The surface this binder covers is a patch of strands and adjoining loops on a topoisomerase C-terminal repeat-containing protein from Trichlorobacter lovleyi, possibly a single domain of it. The binder is a 113-residue nanobody, numbered sequentially along its chain rather than by an antibody scheme. Every structure and binding effect here is a model's prediction, presumably a reasonable guess, and none is measured.

Target: MSLKCPCCKEGQIEVREKNFFCENYVPEGGTEECNFILWRSDLEKFGRAKLTEEEAIKLIRGEQIELKGLKSKAGNKFDCRGELAEMVGLDEKKRWQVKFVFETERRVLGE

Starting binder: EVQLVESGGGVVQPGGSLRLSCVASRIDVEDYYIAWYRQTPGNQRDWLATIGRGGKTFYADSVKGRFTVSRDNAKNTVYLQMNSLRPEDTALYYCRDIDDNYWGQGTLVTVSS

Predicted complex (target, then binder):
Amino acid sequence: MSLKCPCCKEGQIEVREKNFFCENYVPEGGTEECNFILWRSDLEKFGRAKLTEEEAIKLIRGEQIELKGLKSKAGNKFDCRGELAEMVGLDEKKRWQVKFVFETERRVLGE
Amino acid sequence: EVQLVESGGGVVQPGGSLRLSCVASRIDVEDYYIAWYRQTPGNQRDWLATIGRGGKTFYADSVKGRFTVSRDNAKNTVYLQMNSLRPEDTALYYCRDIDDNYWGQGTLVTVSS
Repeated sequence: MSLKCPCCKEGQIEVREKNFFCENYVPEGGTEECNFILWRSDLEKFGRAKLTEEEAIKLIRGEQIELKGLKSKAGNKFDCRGELAEMVGLDEKKRWQVKFVFETERRVLGE
Repeated sequence: EVQLVESGGGVVQPGGSLRLSCVASRIDVEDYYIAWYRQTPGNQRDWLATIGRGGKTFYADSVKGRFTVSRDNAKNTVYLQMNSLRPEDTALYYCRDIDDNYWGQGTLVTVSS
């Protein structure tokens, strides 16, 4: 019943009330340290409820989850699937977040 | 609800030592990941050290060998022992509950000759 870190592939995932993080998580870690933390609130800016433990486990295992009722910046509702990805922020730091996956419609967010 | 209170800051000469304390309420520090950070004016907070479940510790390269994080579960307190202090260690020092993303108020350390 262990859940292995998708970043370092060795650490166990700590399941907490607000987040999921690797036991080896190092804040502001470099290329040699594990930077895995996933906040349950990752999608709240898109009007979506916090990630459940079940959803996070699927994501961490590399599975996609269904995301319904998201809101774009312009306020339009949309649906998609989500997957876990390491993404680069404006501060050039890498962070693990839910990345949206759109099947065949590229014009869904023409806002 | 969760509160973290740092103390132990002060003025010390280069080469000196100082021990900071972070007293927690509403959580048991033995079950949480508690980290120390510091901040100089105009800069972001820099991570220094973490102590987590089972007493596992992690250190930033800049302080490894000079700083030691530890805890006393009976006092619900996390410590940062700082040795061989240098003027560049002058900063406001914070503890942080990583699990809940709470920060203390900070305690000032000044290292001056």

On the target, the strands present E14, R16's neighbour N19 and the aromatic F21, while the loops supply R16 and a stretch from E23 to E28 that includes Y25, V26 and P27. The patch thus mixes acidic and nonpolar side chains. Each design makes a change to the current lead, the best binder so far, which at first is the starting sequence.

## Design 1: position 58

Per the model, binding after F58->L moves sharply upward relative to the starting binder. In CDR2, leucine rests against target N24 just as phenylalanine does, and the differences appear elsewhere. Binder Y37 trades packing on target P27 for a hydrogen bond to its backbone, binder W47 leaves P27 and meets target E33, and binder R96 settles onto P27. Binder D99 stops packing on target R16. The smaller nonpolar side chain may let the nanobody seat itself better. This design becomes the current lead.

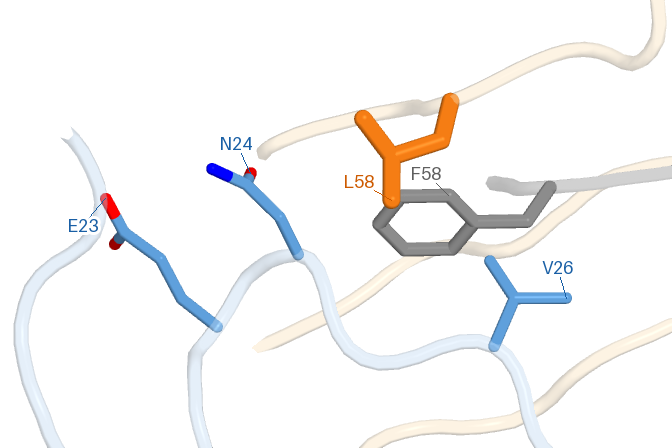
F58->L near target E23, N24 and V26, with the old side chain in gray, the new one in orange and the target's residues in blue. Dashes in these pictures mark polar contacts in a single prediction; the text follows the consensus of the predictions, so the two can differ.

## Design 2: position 58

With L58->K included, the binder is expected to underperform the current lead by a wide margin, and the model cannot place it reliably. Leucine and phenylalanine both offer target N24 a nonpolar surface, which a flexible, charged lysine probably supplies poorly, even on an acidic target. L58 stays.

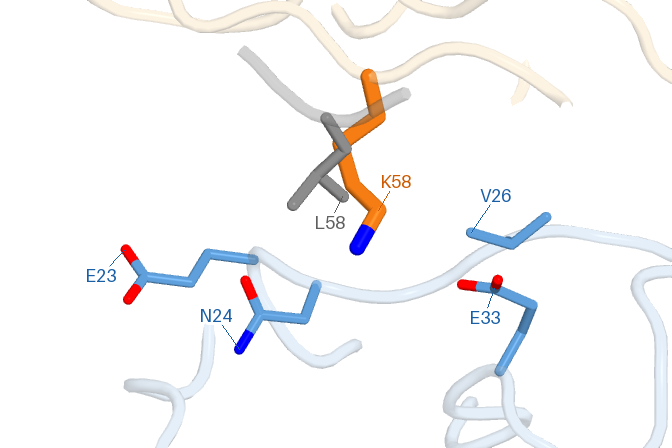
L58->K with target E23, N24, V26 and E33.

## Design 3: position 32

The complex bearing Y32->F is predicted to be about as tight as the current lead's. Either ring in this CDR1 position only grazes target R16, so the hydroxyl seems to contribute little. The lead keeps Y32.

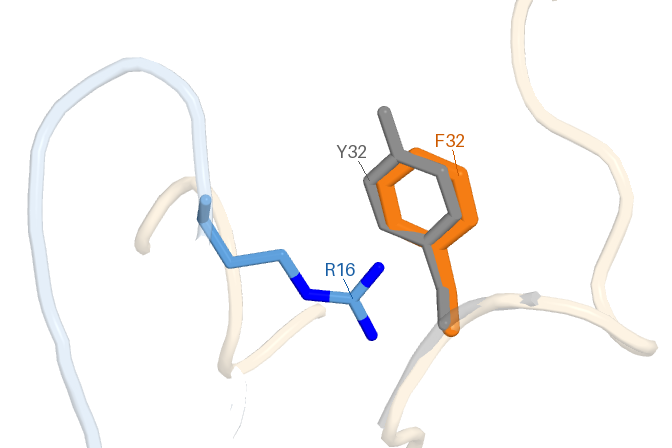
Y32->F beside target R16.

## Design 4: position 98

For the I98->V variant, predicted affinity falls steeply relative to the current lead. Isoleucine in CDR3 lies against target Y25 and P27, whereas the valine variant has no dependable binding geometry. Valine is just one carbon smaller, which suggests that this nonpolar contact needs isoleucine's full reach. I98 is retained.

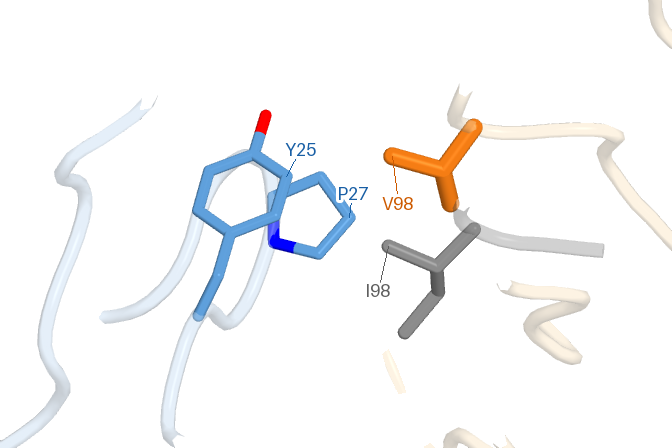
I98->V with target Y25 and P27.

## Design 5: position 33

Modelled binding after Y33->E moves far below the current lead's, with no trustworthy placement on the target. This CDR1 tyrosine lies against target E14, F21 and E23 and hydrogen-bonds to E14. Glutamate removes the ring and would put a negative charge beside those acids, and either could be costly. The change is dropped.

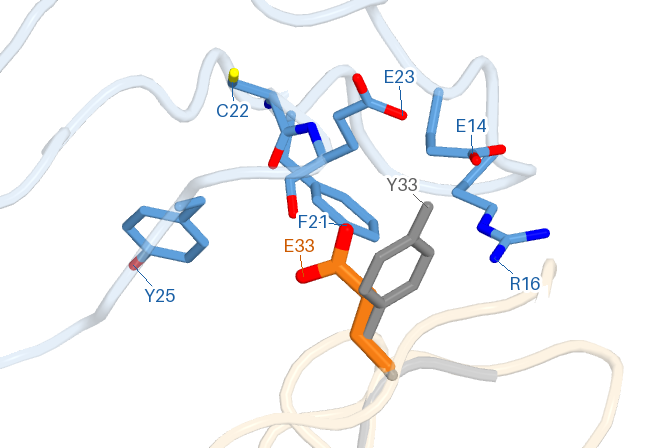
Y33->E laid onto the earlier design's pose, with target E14, R16, F21 and E23.

## Design 6: position 54

With G54->N, the binder is expected to track the current lead closely. The CDR2 glycine makes no lasting contact, and asparagine merely brushes target E23. There appears to be room for a side chain here, though this one gains nothing. G54 stays.

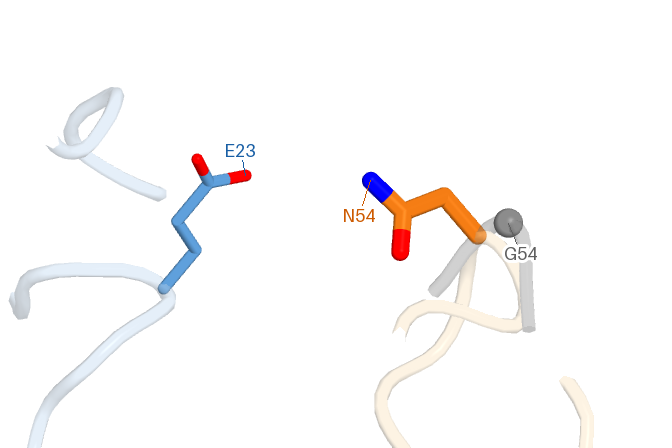
G54->N near target E23.

## Design 7: position 33

The complex bearing Y33->N is predicted to be much looser than the current lead's, and its arrangement is uncertain. Asparagine is neutral, so charge repulsion cannot be the whole story at this position. A short polar side chain probably cannot replace the ring's broad contact with target E14, F21 and E23. The lead keeps Y33.

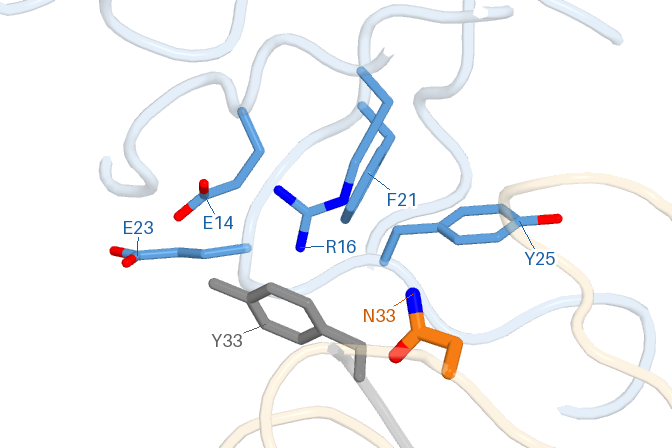
Y33->N with target E14, R16, F21 and E23.

## Design 8: position 96

For the R96->G variant, computed affinity drops far below the current lead's, and no reliable complex emerges. This CDR3 arginine packs against target P27 and forms a salt bridge with target E28. Glycine gives up both and may also loosen the backbone, so these effects cannot be separated. R96 remains.

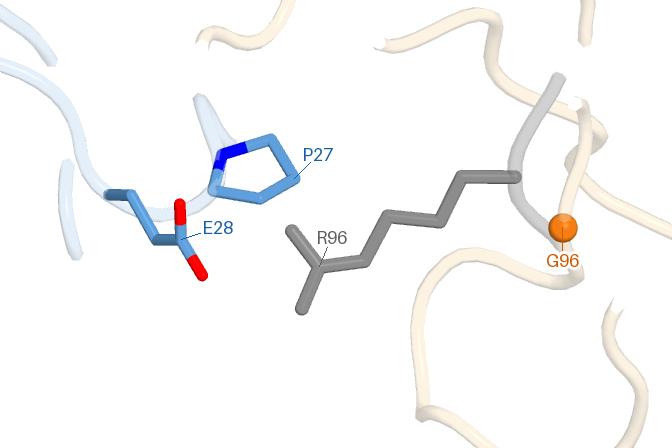
R96->G with target P27 and E28.

## Design 9: position 53

Per the model, R53->Y moves binding sharply downward from the current lead, leaving the binder without a well-defined position. The CDR2 arginine pairs with target E14, although it also sits near the like charge of target R16. Tyrosine would relieve that repulsion but cannot form the salt bridge, which appears to matter more. R53 is kept.

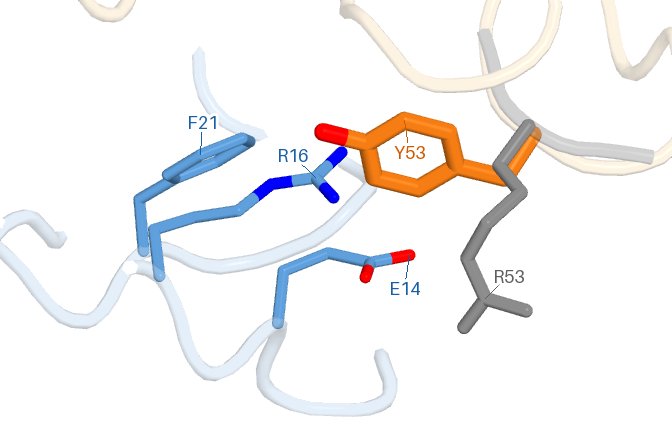
R53->Y laid onto the earlier design's pose, with target E14, R16 and F21.

## Design 10: position 99

With D99->P included, the binder is predicted to outbind the current lead. Aspartate in CDR3 forms a salt bridge with target R16 and touches target F21. Proline gives up the charge pair but nestles against target F21, Y25 and I37. Its compact ring seems to suit this nonpolar cluster, and it may also stiffen the loop. The design, carrying L58 and P99, becomes the current lead.

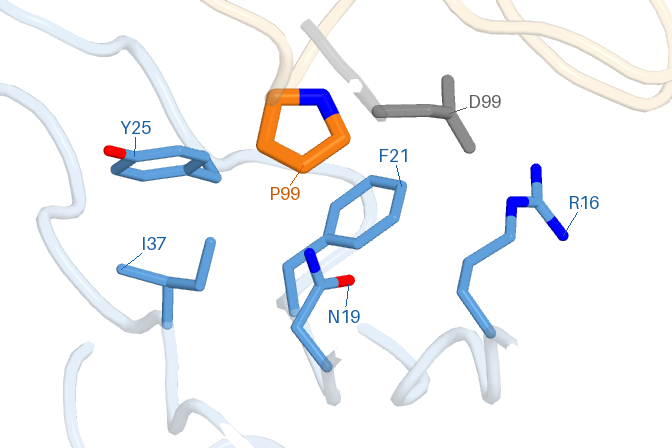
D99->P with target R16, F21, Y25 and I37.

## Design 11: position 31

The complex bearing D31->S is likely no different in modelled strength from the current lead's. This CDR1 residue hydrogen-bonds to target R16 through its own backbone, and serine preserves that bond. The acidic side chain looks dispensable, but with no gain the lead keeps D31.

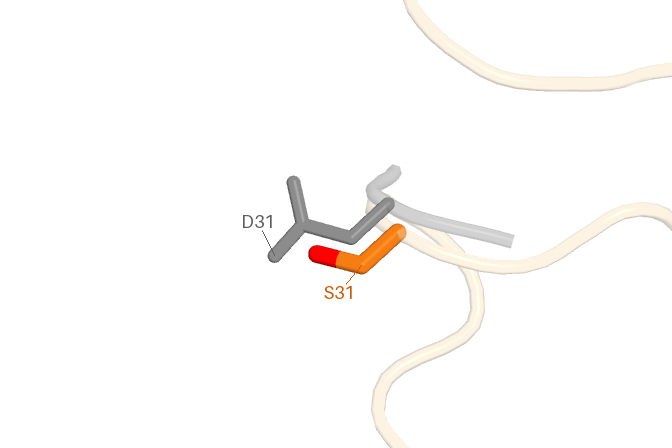
D31->S, with no target residue close enough to be drawn.

## Design 12: position 33

For the Y33->L variant, predicted affinity falls relative to the current lead. Leucine still packs on target E14 and E23, but loses the contact with F21 and the hydrogen bond to E14. Binder D31 also loses its backbone bond to target R16. Nonpolar bulk apparently stands in for only part of the ring, and Y33 stays.

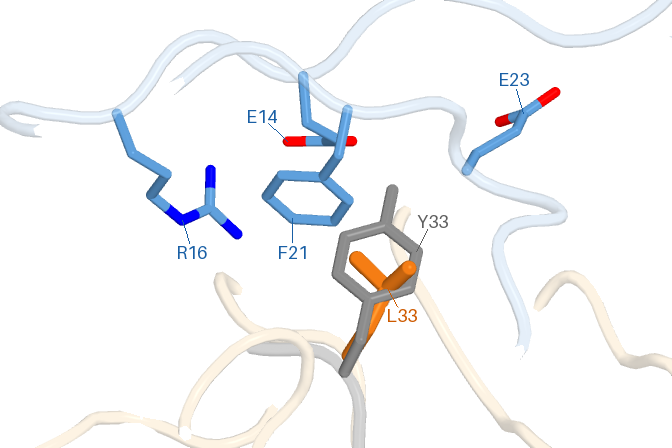
Y33->L with target E14, R16, F21 and E23.

## Design 13: position 33

Per the model, binding after Y33->F moves neither up nor down from the current lead. Phenylalanine keeps the packing on target E14, F21 and E23 while giving up the hydrogen bond to E14. This comparison isolates the hydroxyl and suggests that the aromatic ring does most of the work. The lead is unchanged.

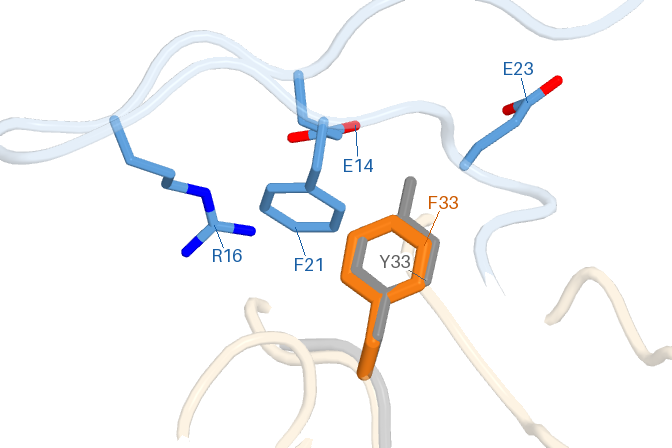
Y33->F with target E14, R16, F21 and E23.

## Design 14: position 33

With Y33->Q, the binder is expected to underperform the current lead. Glutamine reaches target F21 and hydrogen-bonds to the backbone of target E23, but no longer packs on E14 or E23. An unfavorable approach of binder D61 to target E32 also disappears. Neither this relief nor the new bond seems to make up for the ring, so Y33 is retained.

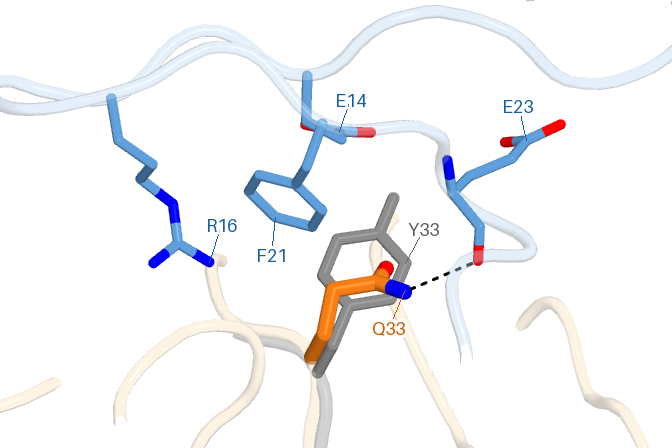
Y33->Q with target E14, R16, F21 and E23.

## Design 15: position 101

The complex bearing N101->R is predicted to hold together about as well as the current lead's. In the lead this CDR3 asparagine has no persistent target contact, and arginine finds none either. A positive charge without a partner seems to add little, even against an acidic surface. N101 stays.

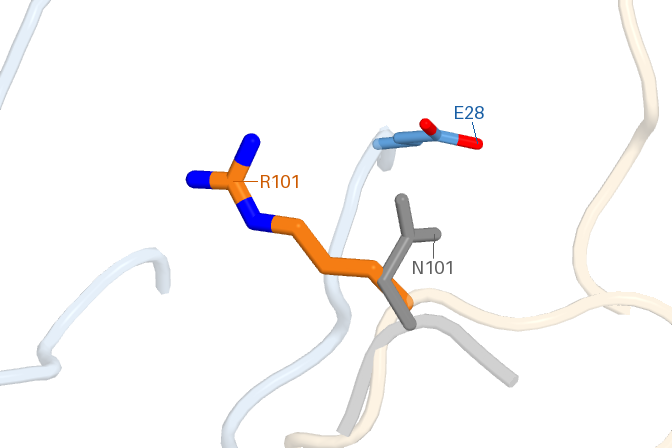
N101->R with target E28.

## Design 16: position 33

For the Y33->D variant, computed affinity falls far below the current lead's, and the model finds no convincing way to dock it. Aspartate is short like asparagine and acidic like glutamate. It would likely leave target F21 uncovered while repelling target E14 and E23. The change is discarded.

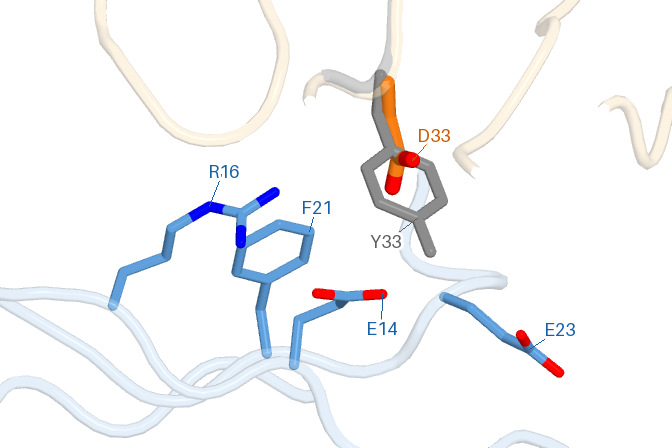
Y33->D laid onto the earlier design's pose, with target E14, R16, F21 and E23.

## Design 17: position 99

Modelled binding after P99->R moves steeply downward from the current lead, with no reliable geometry to inspect. A long, positively charged side chain is plausibly a poor match for the spot proline fills against target F21, Y25 and I37. It could also be repelled by target R16, the earlier aspartate's partner. P99 remains.

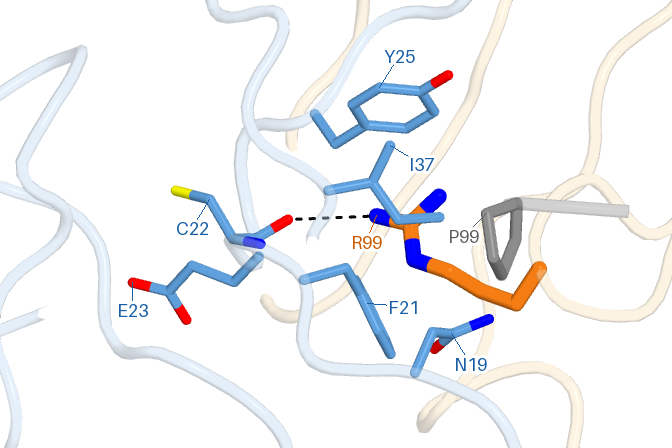
P99->R with target N19, F21, Y25 and I37.

## Design 18: position 99

With P99->F included, the binder is predicted to fall short of the current lead. Phenylalanine still packs on target F21, Y25 and I37, and adds a backbone hydrogen bond to target N19. Elsewhere, binder Y37 loses its bond to the backbone of target P27, binder W47 shifts from target E33 back to P27, and binder D61 draws away from target E32. The larger ring may nudge the nanobody out of its favored seating, partly reversing the shift seen with F58->L. The lead keeps P99.

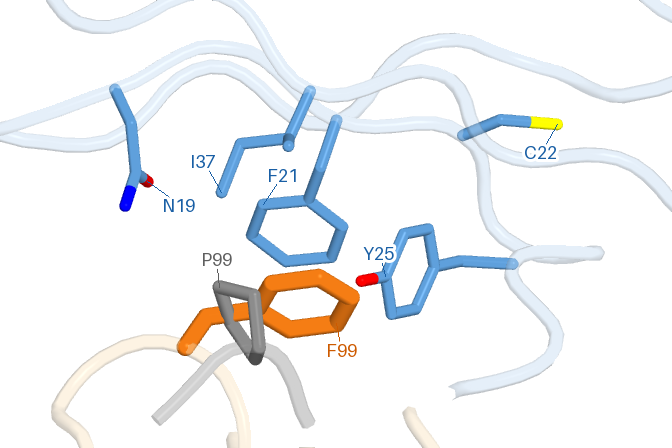
P99->F with target N19, F21, Y25 and I37.

## Design 19: position 31

For the D31->W variant, predicted affinity stays level with the current lead. The backbone hydrogen bond to target R16 persists, and the large ring adds no contact. As with serine, the side chain seems to matter little, and the change is not adopted.

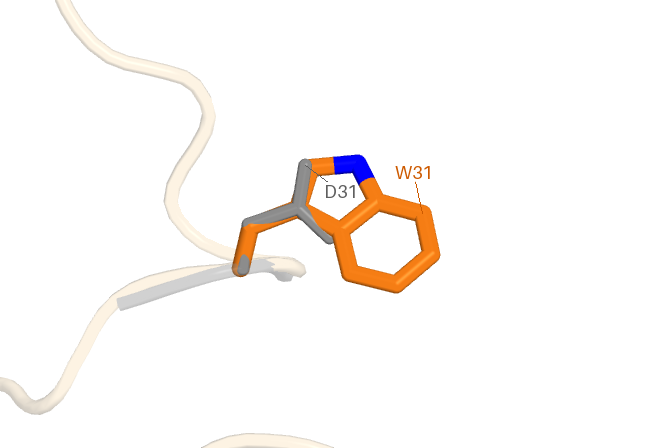
D31->W, with no target residue close enough to be drawn.

## What the target wants

The best design overall carries F58->L + D99->P. It is predicted to bind far better than the starting nanobody, although its modelled interface is only moderately certain.

Final binder: EVQLVESGGGVVQPGGSLRLSCVASRIDVEDYYIAWYRQTPGNQRDWLATIGRGGKTLYADSVKGRFTVSRDNAKNTVYLQMNSLRPEDTALYYCRDIPDNYWGQGTLVTVSS

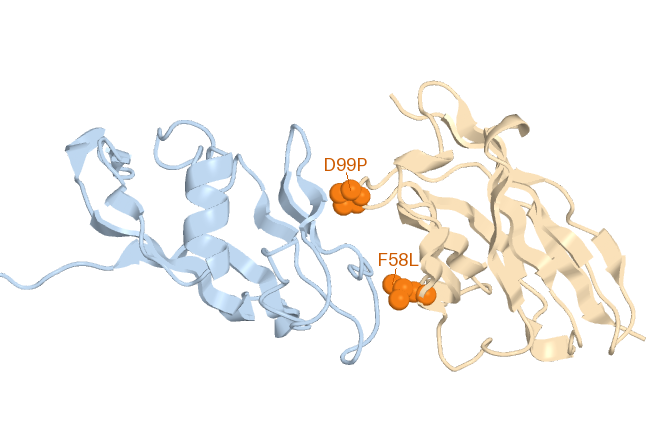
The whole final complex, with the target in pale blue, the binder in pale orange and the side chains that differ from the start as orange spheres.

The predictions favor nonpolar side chains of well-matched size. Binder position 33 needs an aromatic ring, tyrosine or phenylalanine, across target E14, F21 and E23. Position 58 does best with leucine against target N24, position 98 with isoleucine against target Y25 and P27, and position 99 with proline against target F21, Y25 and I37.

They also favor keeping positive charges that have a specific partner: binder R53 with target E14, and binder R96 with target E28. Binder K56 pairs with target E23, and framework residues Y37 and W47 engage the target's loops, but these positions are untested. Binder positions 31, 32, 54 and 101 tolerate the changes tried without predicted gain.

The model argues against giving up the ring at binder position 33, especially for an acidic or short polar side chain, and against removing either the R53 or R96 salt bridge. It likewise disfavors lysine at 58, a smaller side chain at 98, and arginine or a bulky ring at 99.